Side-chain replacements in a nanobody against an aminoglycoside 3'-phosphotransferase

The site on this Bacteroidota aminoglycoside 3'-phosphotransferase posed a problem of polar chemistry. Its helices and loops carry many carboxylates, mixed with amides and arginines, and a binder that covers such groups must make up for the water it displaces. All structures and changes in binding described here came from computation, and none was checked by experiment.

Target sequence: MDISKDVKNQLDKYFGNYTTTQISGGSTNAELFRVTTDESKSFILKKQIYSNHNVSLKYDYQNYLWLDVKIPVPKIIFYEQLSDFELLCMTELQGKTLEYYFDKIETEEIIKQYAISLKKLHSLKIDNTALVQHLDLKISKARFNLDSGLIDFTDLQPENQTYSPEELFVKLLSIKPSDYELVFTHGDYCFDNLIFDNHNLSGFIDIGNGGIADKYQDIALAVRNIRDNFRPEMVDIFYKVYGLDKPNKNKIEFYILLDEFF

Starting nanobody: QVQLQESGGGLVQAGGSLRLSCAASGSLFRARYIGWYRQAPGKEREFVAAIRYDGETYYRDSVKGRFTISRDNAKNTVYLQMNSLKPEDTAVYYCAAHRPSGHGREKYWGQGTQVTVSS

In silico complex, binder last:
Amino acid sequence: MDISKDVKNQLDKYFGNYTTTQISGGSTNAELFRVTTDESKSFILKKQIYSNHNVSLKYDYQNYLWLDVKIPVPKIIFYEQLSDFELLCMTELQGKTLEYYFDKIETEEIIKQYAISLKKLHSLKIDNTALVQHLDLKISKARFNLDSGLIDFTDLQPENQTYSPEELFVKLLSIKPSDYELVFTHGDYCFDNLIFDNHNLSGFIDIGNGGIADKYQDIALAVRNIRDNFRPEMVDIFYKVYGLDKPNKNKIEFYILLDEFF
Amino acid sequence: QVQLQESGGGLVQAGGSLRLSCAASGSLFRARYIGWYRQAPGKEREFVAAIRYDGETYYRDSVKGRFTISRDNAKNTVYLQMNSLKPEDTAVYYCAAHRPSGHGREKYWGQGTQVTVSS
Repeated sequence: MDISKDVKNQLDKYFGNYTTTQISGGSTNAELFRVTTDESKSFILKKQIYSNHNVSLKYDYQNYLWLDVKIPVPKIIFYEQLSDFELLCMTELQGKTLEYYFDKIETEEIIKQYAISLKKLHSLKIDNTALVQHLDLKISKARFNLDSGLIDFTDLQPENQTYSPEELFVKLLSIKPSDYELVFTHGDYCFDNLIFDNHNLSGFIDIGNGGIADKYQDIALAVRNIRDNFRPEMVDIFYKVYGLDKPNKNKIEFYILLDEFF
Repeated sequence: QVQLQESGGGLVQAGGSLRLSCAASGSLFRARYIGWYRQAPGKEREFVAAIRYDGETYYRDSVKGRFTISRDNAKNTVYLQMNSLKPEDTAVYYCAAHRPSGHGREKYWGQGTQVTVSS
């Protein structure tokens, strides 16, 4: 409903009669819309203003194309770069985020499905056509965000709010891993980025940070999400179902801390 | 309905005590963390203390030993007991909760309660 003429012109290239509805939950530089056609088909339109601290939607586009037919993800309708913003339009997956089910399905089943879905993603065969998420570049970006005042320190985990930003960065470097187990990572693996239709995975969304990296990039965020939403011992269900006999606690700590800078 | 409501602020002499209360809705009370922040005039909002749903507590160094955070699950309320108050503790105190979401980054704020410590 509140779309600009430029956005309407792009949608008109791909859709006949349609309506748009703004969906809550985007960042300040990004807007999310549902596009509904006369046949009651539903699509997701993401509009993102260019910014130094946002990941471009071109990486979402590239990652969705790489994942297509390998694992459940939205089908891309179009990707367009305009002068002031980018547009990414895709099919809407059936179902709800895994978070929606927190009070509808037993906790153990939620964590089991969370682990199964990640194991499926991490089991994909990778090759040189996938995007690579270089750790040293991510650490450099973390330094840039710190130096540029782009981190809201009231959003940190409470145990980290007792330290200065410089102390946290020194700690980050002191626990940096030297070895990696490379898989295709989601990059922002949380309950809100999995869509389920009851007990069936409909797909992964918000894949713009995805690419080849250490599997602990995703495992660490999964552990944090479980600890943040459930009893800490529920992490053991995740480890067992994912297949981590000896979880690397140092890598988990590192990747959780690294995420604080973003 | 108000989701976070602070109370218990006021004027107190240095060395005195105040107890702040933060009443939270059921969903926000079950949030991973509920905490207290403060903001003095012309200064940035700063962390004071937080309590995790399982009872683990965290404190800014300048308040350790003087302030105690606690929770009463039956009343959906988090308390900040402030002892040995100093003039530099003067600020508006805000209660905040992390919404239990997939990102863990959304935070909800109360309206704030004034604490003034006179010398």

Residues are numbered sequentially along each chain, without an antibody numbering scheme. Each mutant was made from the running best, initially the starting nanobody, and compared with it.

The first mutant carried A50M, at a CDR2 alanine that rested against target P158. Predicted affinity fell, and the replacement was dropped. No reliable pose was obtained, although methionine may have been too long for the space beside the proline ring.

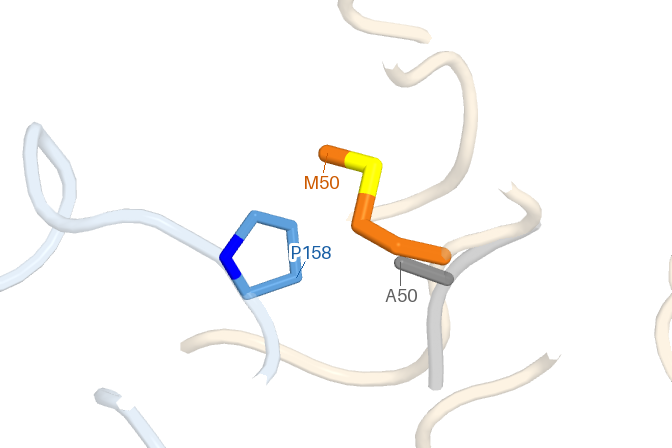
A50M beside target P158, with the old side chain gray, the new one orange and target residues blue. The close-ups each come from a single predicted structure, whose polar contacts are dashed; a bond that most other predictions lack is treated as absent in the text.

S101Y replaced a CDR3 serine whose backbone hydrogen-bonded to target N229. The predicted effect was negative, and serine was kept. The mutant could not be placed with confidence, but a bulky ring might have pushed the backbone away from its partner.

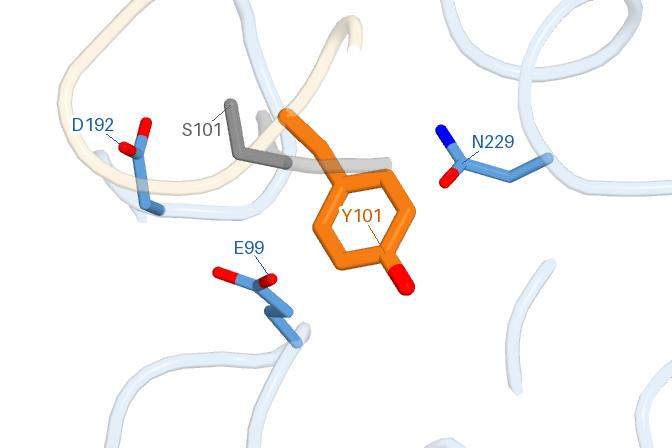
S101Y with target E99, D192 and N229.

P100R and H103I were made together in CDR3, where the proline grazed target N229 and the histidine lay against target D192. Predicted affinity fell sharply, and both were discarded. The binding mode was uncertain, and the loss could not be assigned to either replacement.

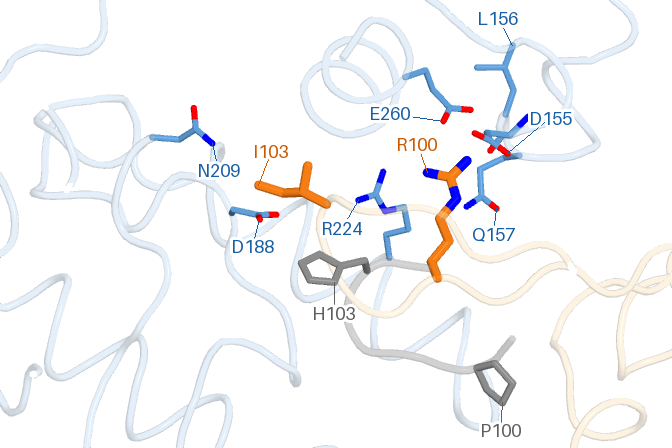
P100R and H103I overlaid on the earlier pose, near target D155, Q157, D188 and R224.

H103Y changed only the histidine that touched target D192. Its predicted effect was strongly negative, so histidine stayed. No dependable structure emerged; the larger phenol ring may have fitted poorly among the nearby target carboxylates.

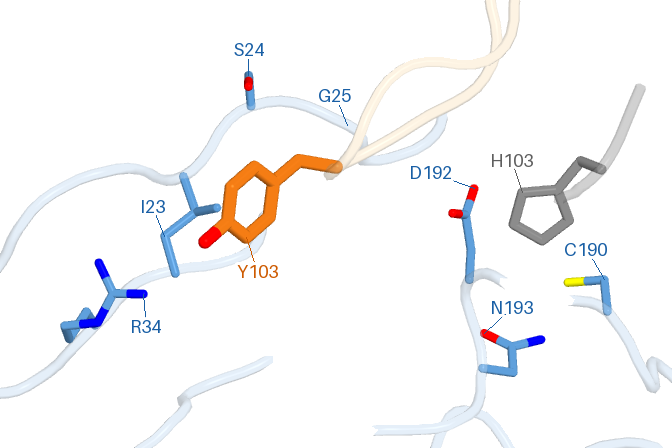
H103Y overlaid on the earlier pose, near target C190, D192 and N193.

H103Y was then paired with K107Y, altering both the contact with target D192 and a CDR3 lysine that hydrogen-bonded to the backbone of target T154. Predicted affinity fell, and the pair was rejected. The fall was smaller than with H103Y alone, but the pose was too uncertain to show why.

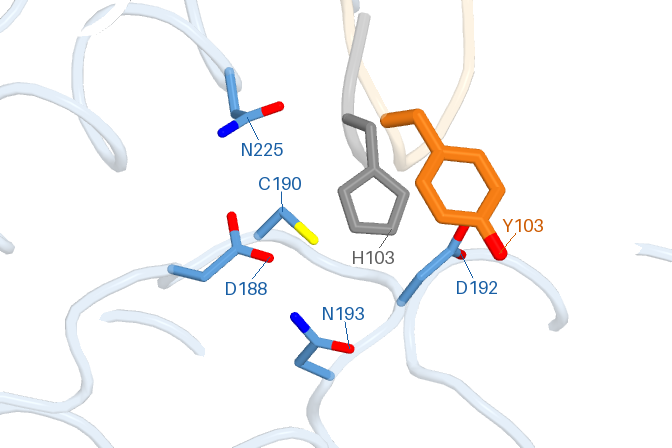
H103Y in the double mutant, with target D188, C190, D192 and N225.

H103V put a short, branched hydrocarbon in place of the ring lying on target D192. A large fall in predicted affinity left the running best unchanged. New contacts could not be trusted, though valine has no polar side-chain group to offer a carboxylate, which may account for the loss.

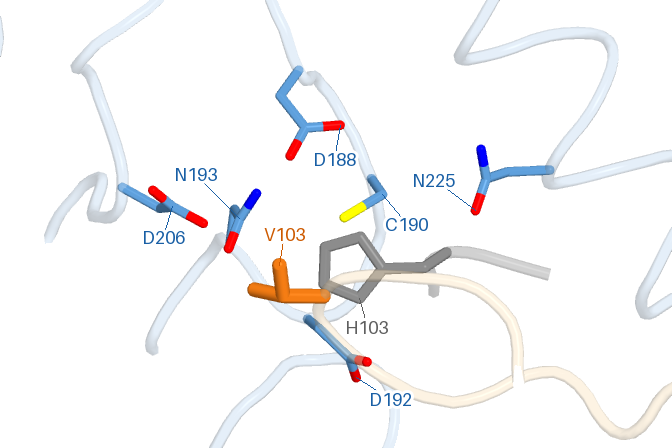
H103V overlaid on the earlier pose, near target D188, D192 and D206.

S101K introduced a positive charge at the serine whose backbone bonded to target N229. Predicted affinity fell, and lysine was not adopted. The complex was poorly defined. Since tyrosine had also been unfavorable, this position probably had little room for a large side chain, charged or not.

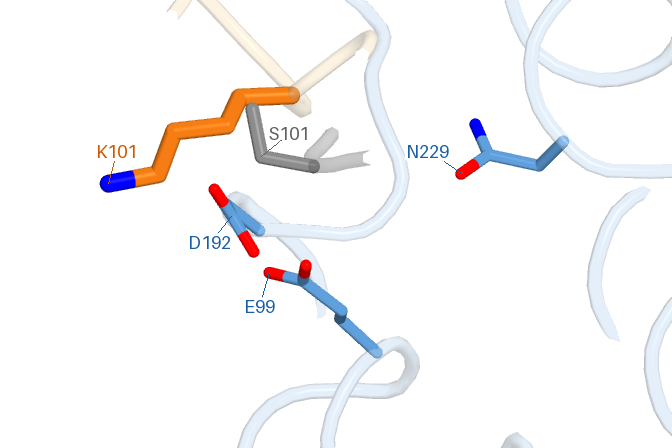
S101K overlaid on the earlier pose, near target E99, D192 and N229.

P100Y replaced the proline that lightly touched target N229. The predicted effect was negative, and proline was retained. No convincing pose was found, but proline restricts backbone rotation and may have helped to shape CDR3.

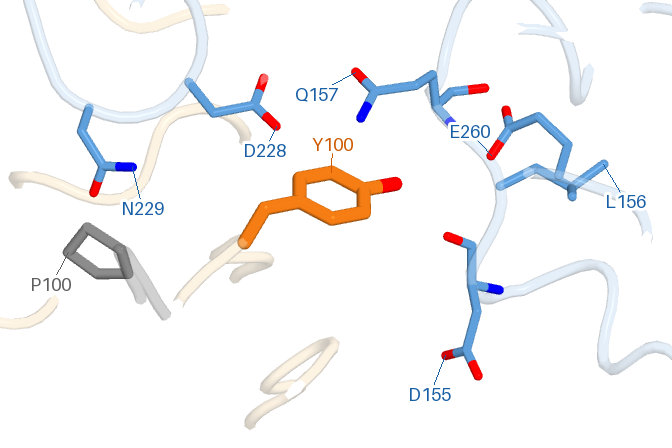
P100Y overlaid on the earlier pose, near target Q157, D228 and N229.

G102I added a side chain to a CDR3 glycine that brushed target E99, C190, F191, D192 and N225. Predicted affinity fell steeply, and the mutant was set aside. Its placement was unreliable; with so many neighbors close to the backbone, isoleucine probably did not fit.

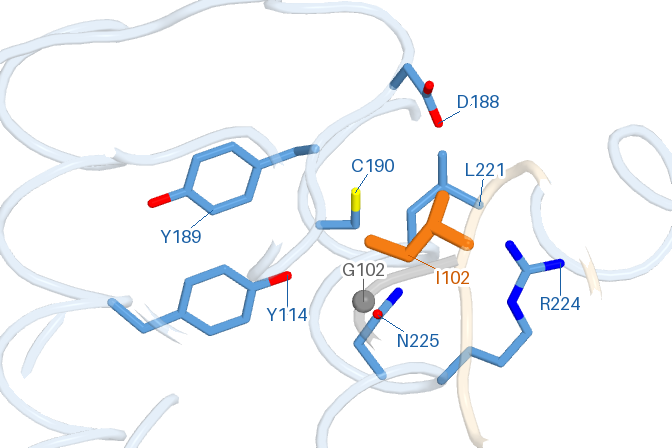
G102I overlaid on the earlier pose, near target D188, C190, R224 and N225.

Y53R and Y59F were combined in CDR2. Binder Y53 had hydrogen-bonded to the backbone of target F230 and R231, while Y59 only skimmed target T162. Predicted affinity rose, and this mutant became the running best. R53 now bonded to the backbone of target D228 and N229 and lay against N229, whereas F59 remained marginal. Elsewhere, binder Y33 gained hydrogen bonds to the target L156 backbone and Q161, and binder R52 gained one to target Q157. Binder A50 left target P158, and binder K107 lost its bond to the target T154 backbone. Arginine suits backbone carbonyls and may have reseated the nanobody, but neither replacement was tested alone.

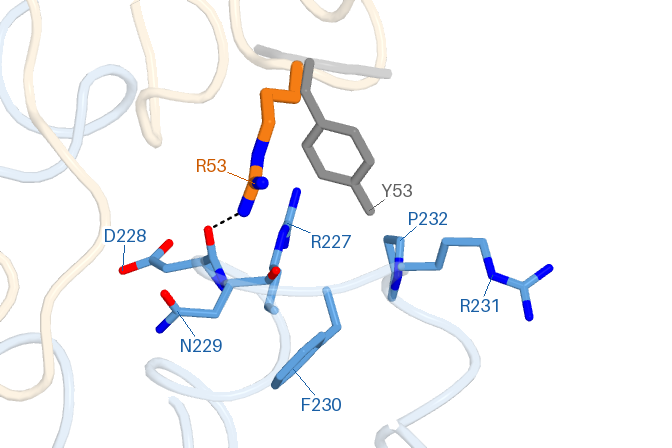
Y53R with target D228, N229, F230 and R231.

Y58N and K107N shortened two side chains. In the running best, the CDR2 tyrosine covered target P158 and E159, while the lysine formed salt bridges with target D152 and D155 and hydrogen-bonded to T154. The predicted effect was strongly negative, and neither was kept. No reliable pose resulted. Loss of aromatic packing, charge pairing or both could have been responsible.

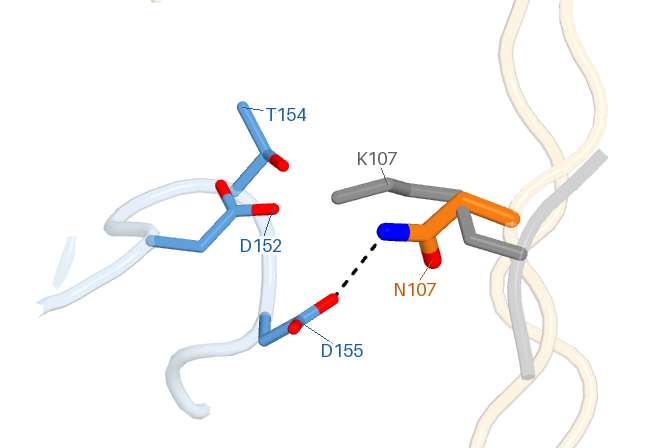
K107N with target D152, T154 and D155.

R32V replaced a CDR1 arginine that lay against target D228 and formed a salt bridge with it. Predicted affinity rose greatly, and the replacement was carried forward. Valine still touched D228, and binder P100 now pressed against it too. Binder Y37 and R53 gained hydrogen bonds to the target backbone at T154 and R227, respectively. Binder R52 lost a salt bridge with D228 but escaped the like charge of target R227, and binder H103 lost a hydrogen bond to target D188. The smaller, neutral residue may have relieved crowding among arginines, allowing a fit worth more than the lost salt bridges.

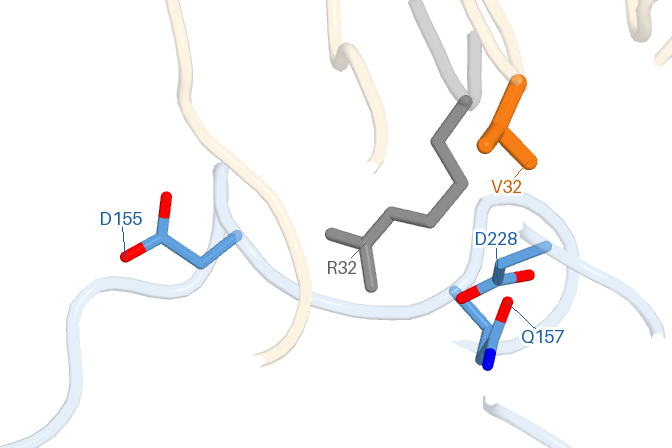
R32V with target D155, Q157 and D228.

Y58L and P100T altered the tyrosine on target P158 and E159 and the proline now seated on target D228 and N229. Predicted affinity fell markedly, and both were dropped. Leucine kept the tyrosine's partners, but threonine made only glancing contact. Although binder F47 and A50 gained packing, hydrogen bonds from binder R53, H98 and G102 to target R227, T154 and E99, respectively, disappeared. A change in CDR3 shape was a plausible cause, though leucine may have contributed.

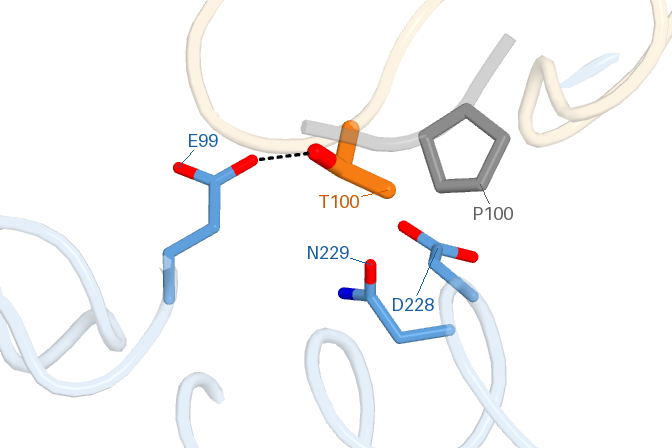
P100T with target E99, D228 and N229.

G104K replaced a CDR3 glycine in faint contact with target N225. The predicted effect was positive, making this the running best. Lysine formed a salt bridge with target D259. Its neighbor H103 regained the hydrogen bond to target D188, packed against that residue and bonded through its backbone to N225. This position apparently had room for a long side chain to reach a complementary charge.

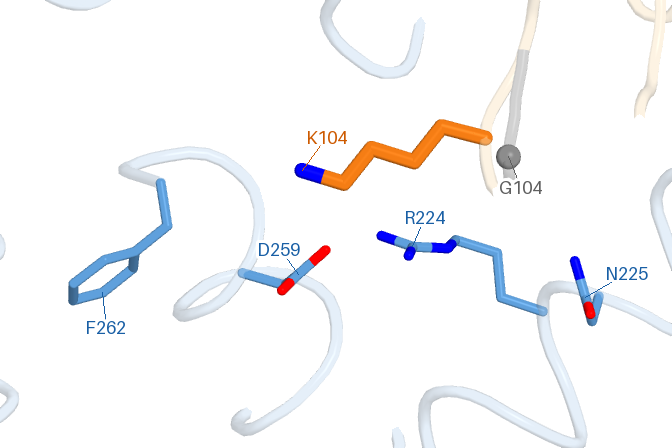
G104K with target R224, N225, D259 and F262.

H103R replaced the histidine that now hydrogen-bonded to target D188, lay against D188, C190 and D192, and bonded through its backbone to D192 and N225. Predicted affinity was essentially unchanged, and histidine stayed. Arginine formed salt bridges with target D188 and D206, keeping the packing on C190 and D192 and the bond to N225. This acidic patch seemed to accept either nitrogen-rich side chain, with the new salt bridges perhaps offset by the cost of stripping water from the charges.

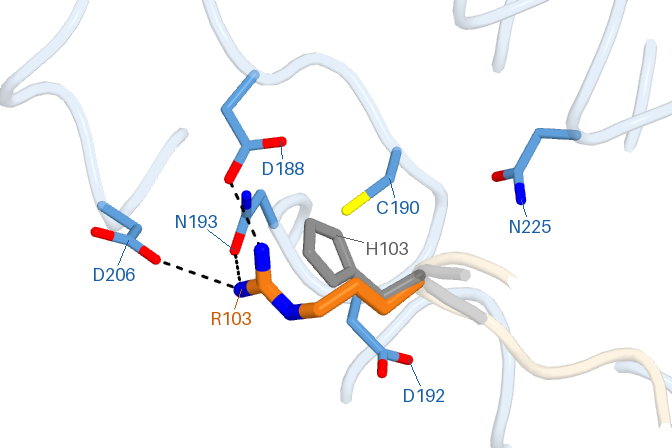
H103R with target D188, C190, D192 and D206.

F59L and K107Q changed the phenylalanine that skimmed target T162 and the lysine that engaged target D152, T154 and D155. Predicted affinity fell, and the pair was not retained. Leucine stayed peripheral. Glutamine hydrogen-bonded to T154 and touched D155, but the salt bridges were gone, as was the backbone bond from binder H103 to target N225. The missing charge was the likelier cause, although it was not isolated.

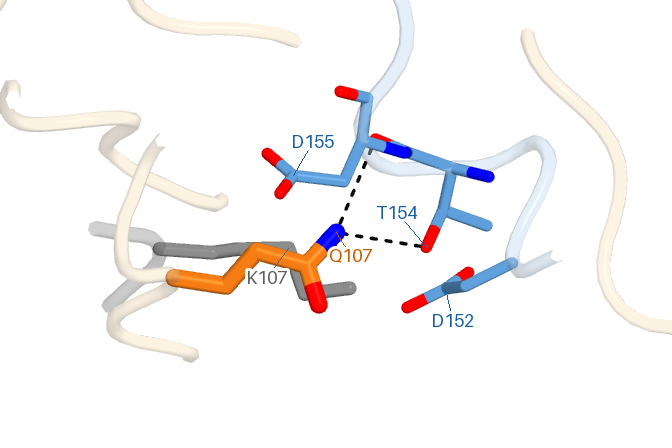
K107Q with target D152, T154 and D155.

P100H replaced the proline resting on target D228 and N229. The predicted effect was negative, and proline remained. Histidine hydrogen-bonded to target E99, and the nanobody shifted. Binder R52 and S101 gained polar contacts with target D228, but R52 again approached the like charge of target R227. Backbone-mediated bonds from binder R53, S101 and G102 to target R227, N229 and F191, respectively, were lost, again suggesting that proline held the loop in register.

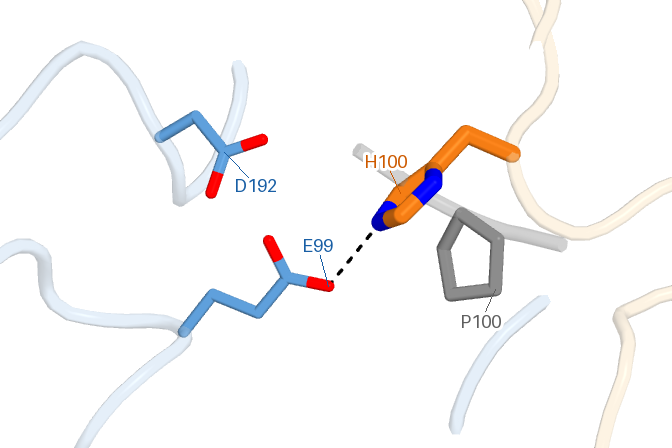
P100H with target E99 and D192, the earlier binder overlaid on the new pose.

The best design overall carried R32V, Y53R, Y59F and G104K. Its predicted affinity was far above that of the starting nanobody, and its interface was modelled with confidence.

Final nanobody: QVQLQESGGGLVQAGGSLRLSCAASGSLFRAVYIGWYRQAPGKEREFVAAIRRDGETYFRDSVKGRFTISRDNAKNTVYLQMNSLKPEDTAVYYCAAHRPSGHKREKYWGQGTQVTVSS

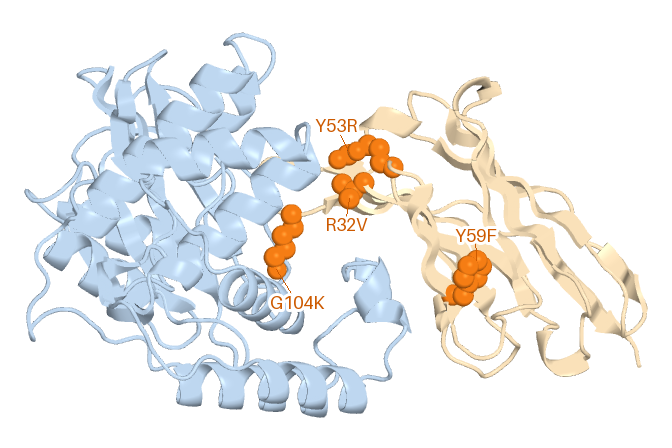
The final complex, with the target pale blue, the binder pale orange and side chains that differ from the start as orange spheres.

Taken together, the predictions favored a binder whose CDR3 backbone lay close along target F191, D192, N225 and N229. That meant proline at binder position 100, a small serine at 101, glycine at 102, and histidine or arginine at 103. Positive side chains were favored where they reached carboxylates: binder K104 paired with target D259, R105 with target D228 and E260, and K107 with target D152 and D155. Outside CDR3, the preferred design had a small nonpolar residue at 32 and an arginine at 53 bonding to the target backbone. Binder aromatics Y33, Y37, F47, Y58 and W109, together with R52, covered the target stretch from T154 to T162, although only Y58 among them was varied.

The predictions disfavored added bulk at binder positions 50, 101 and 102, loss of proline at 100, valine or tyrosine at 103, and the paired replacements that removed Y58 or K107. Even on this acidic surface, positive charge helped only in certain places, since predicted affinity fell with lysine at 101 and rose greatly when arginine gave way to valine at 32.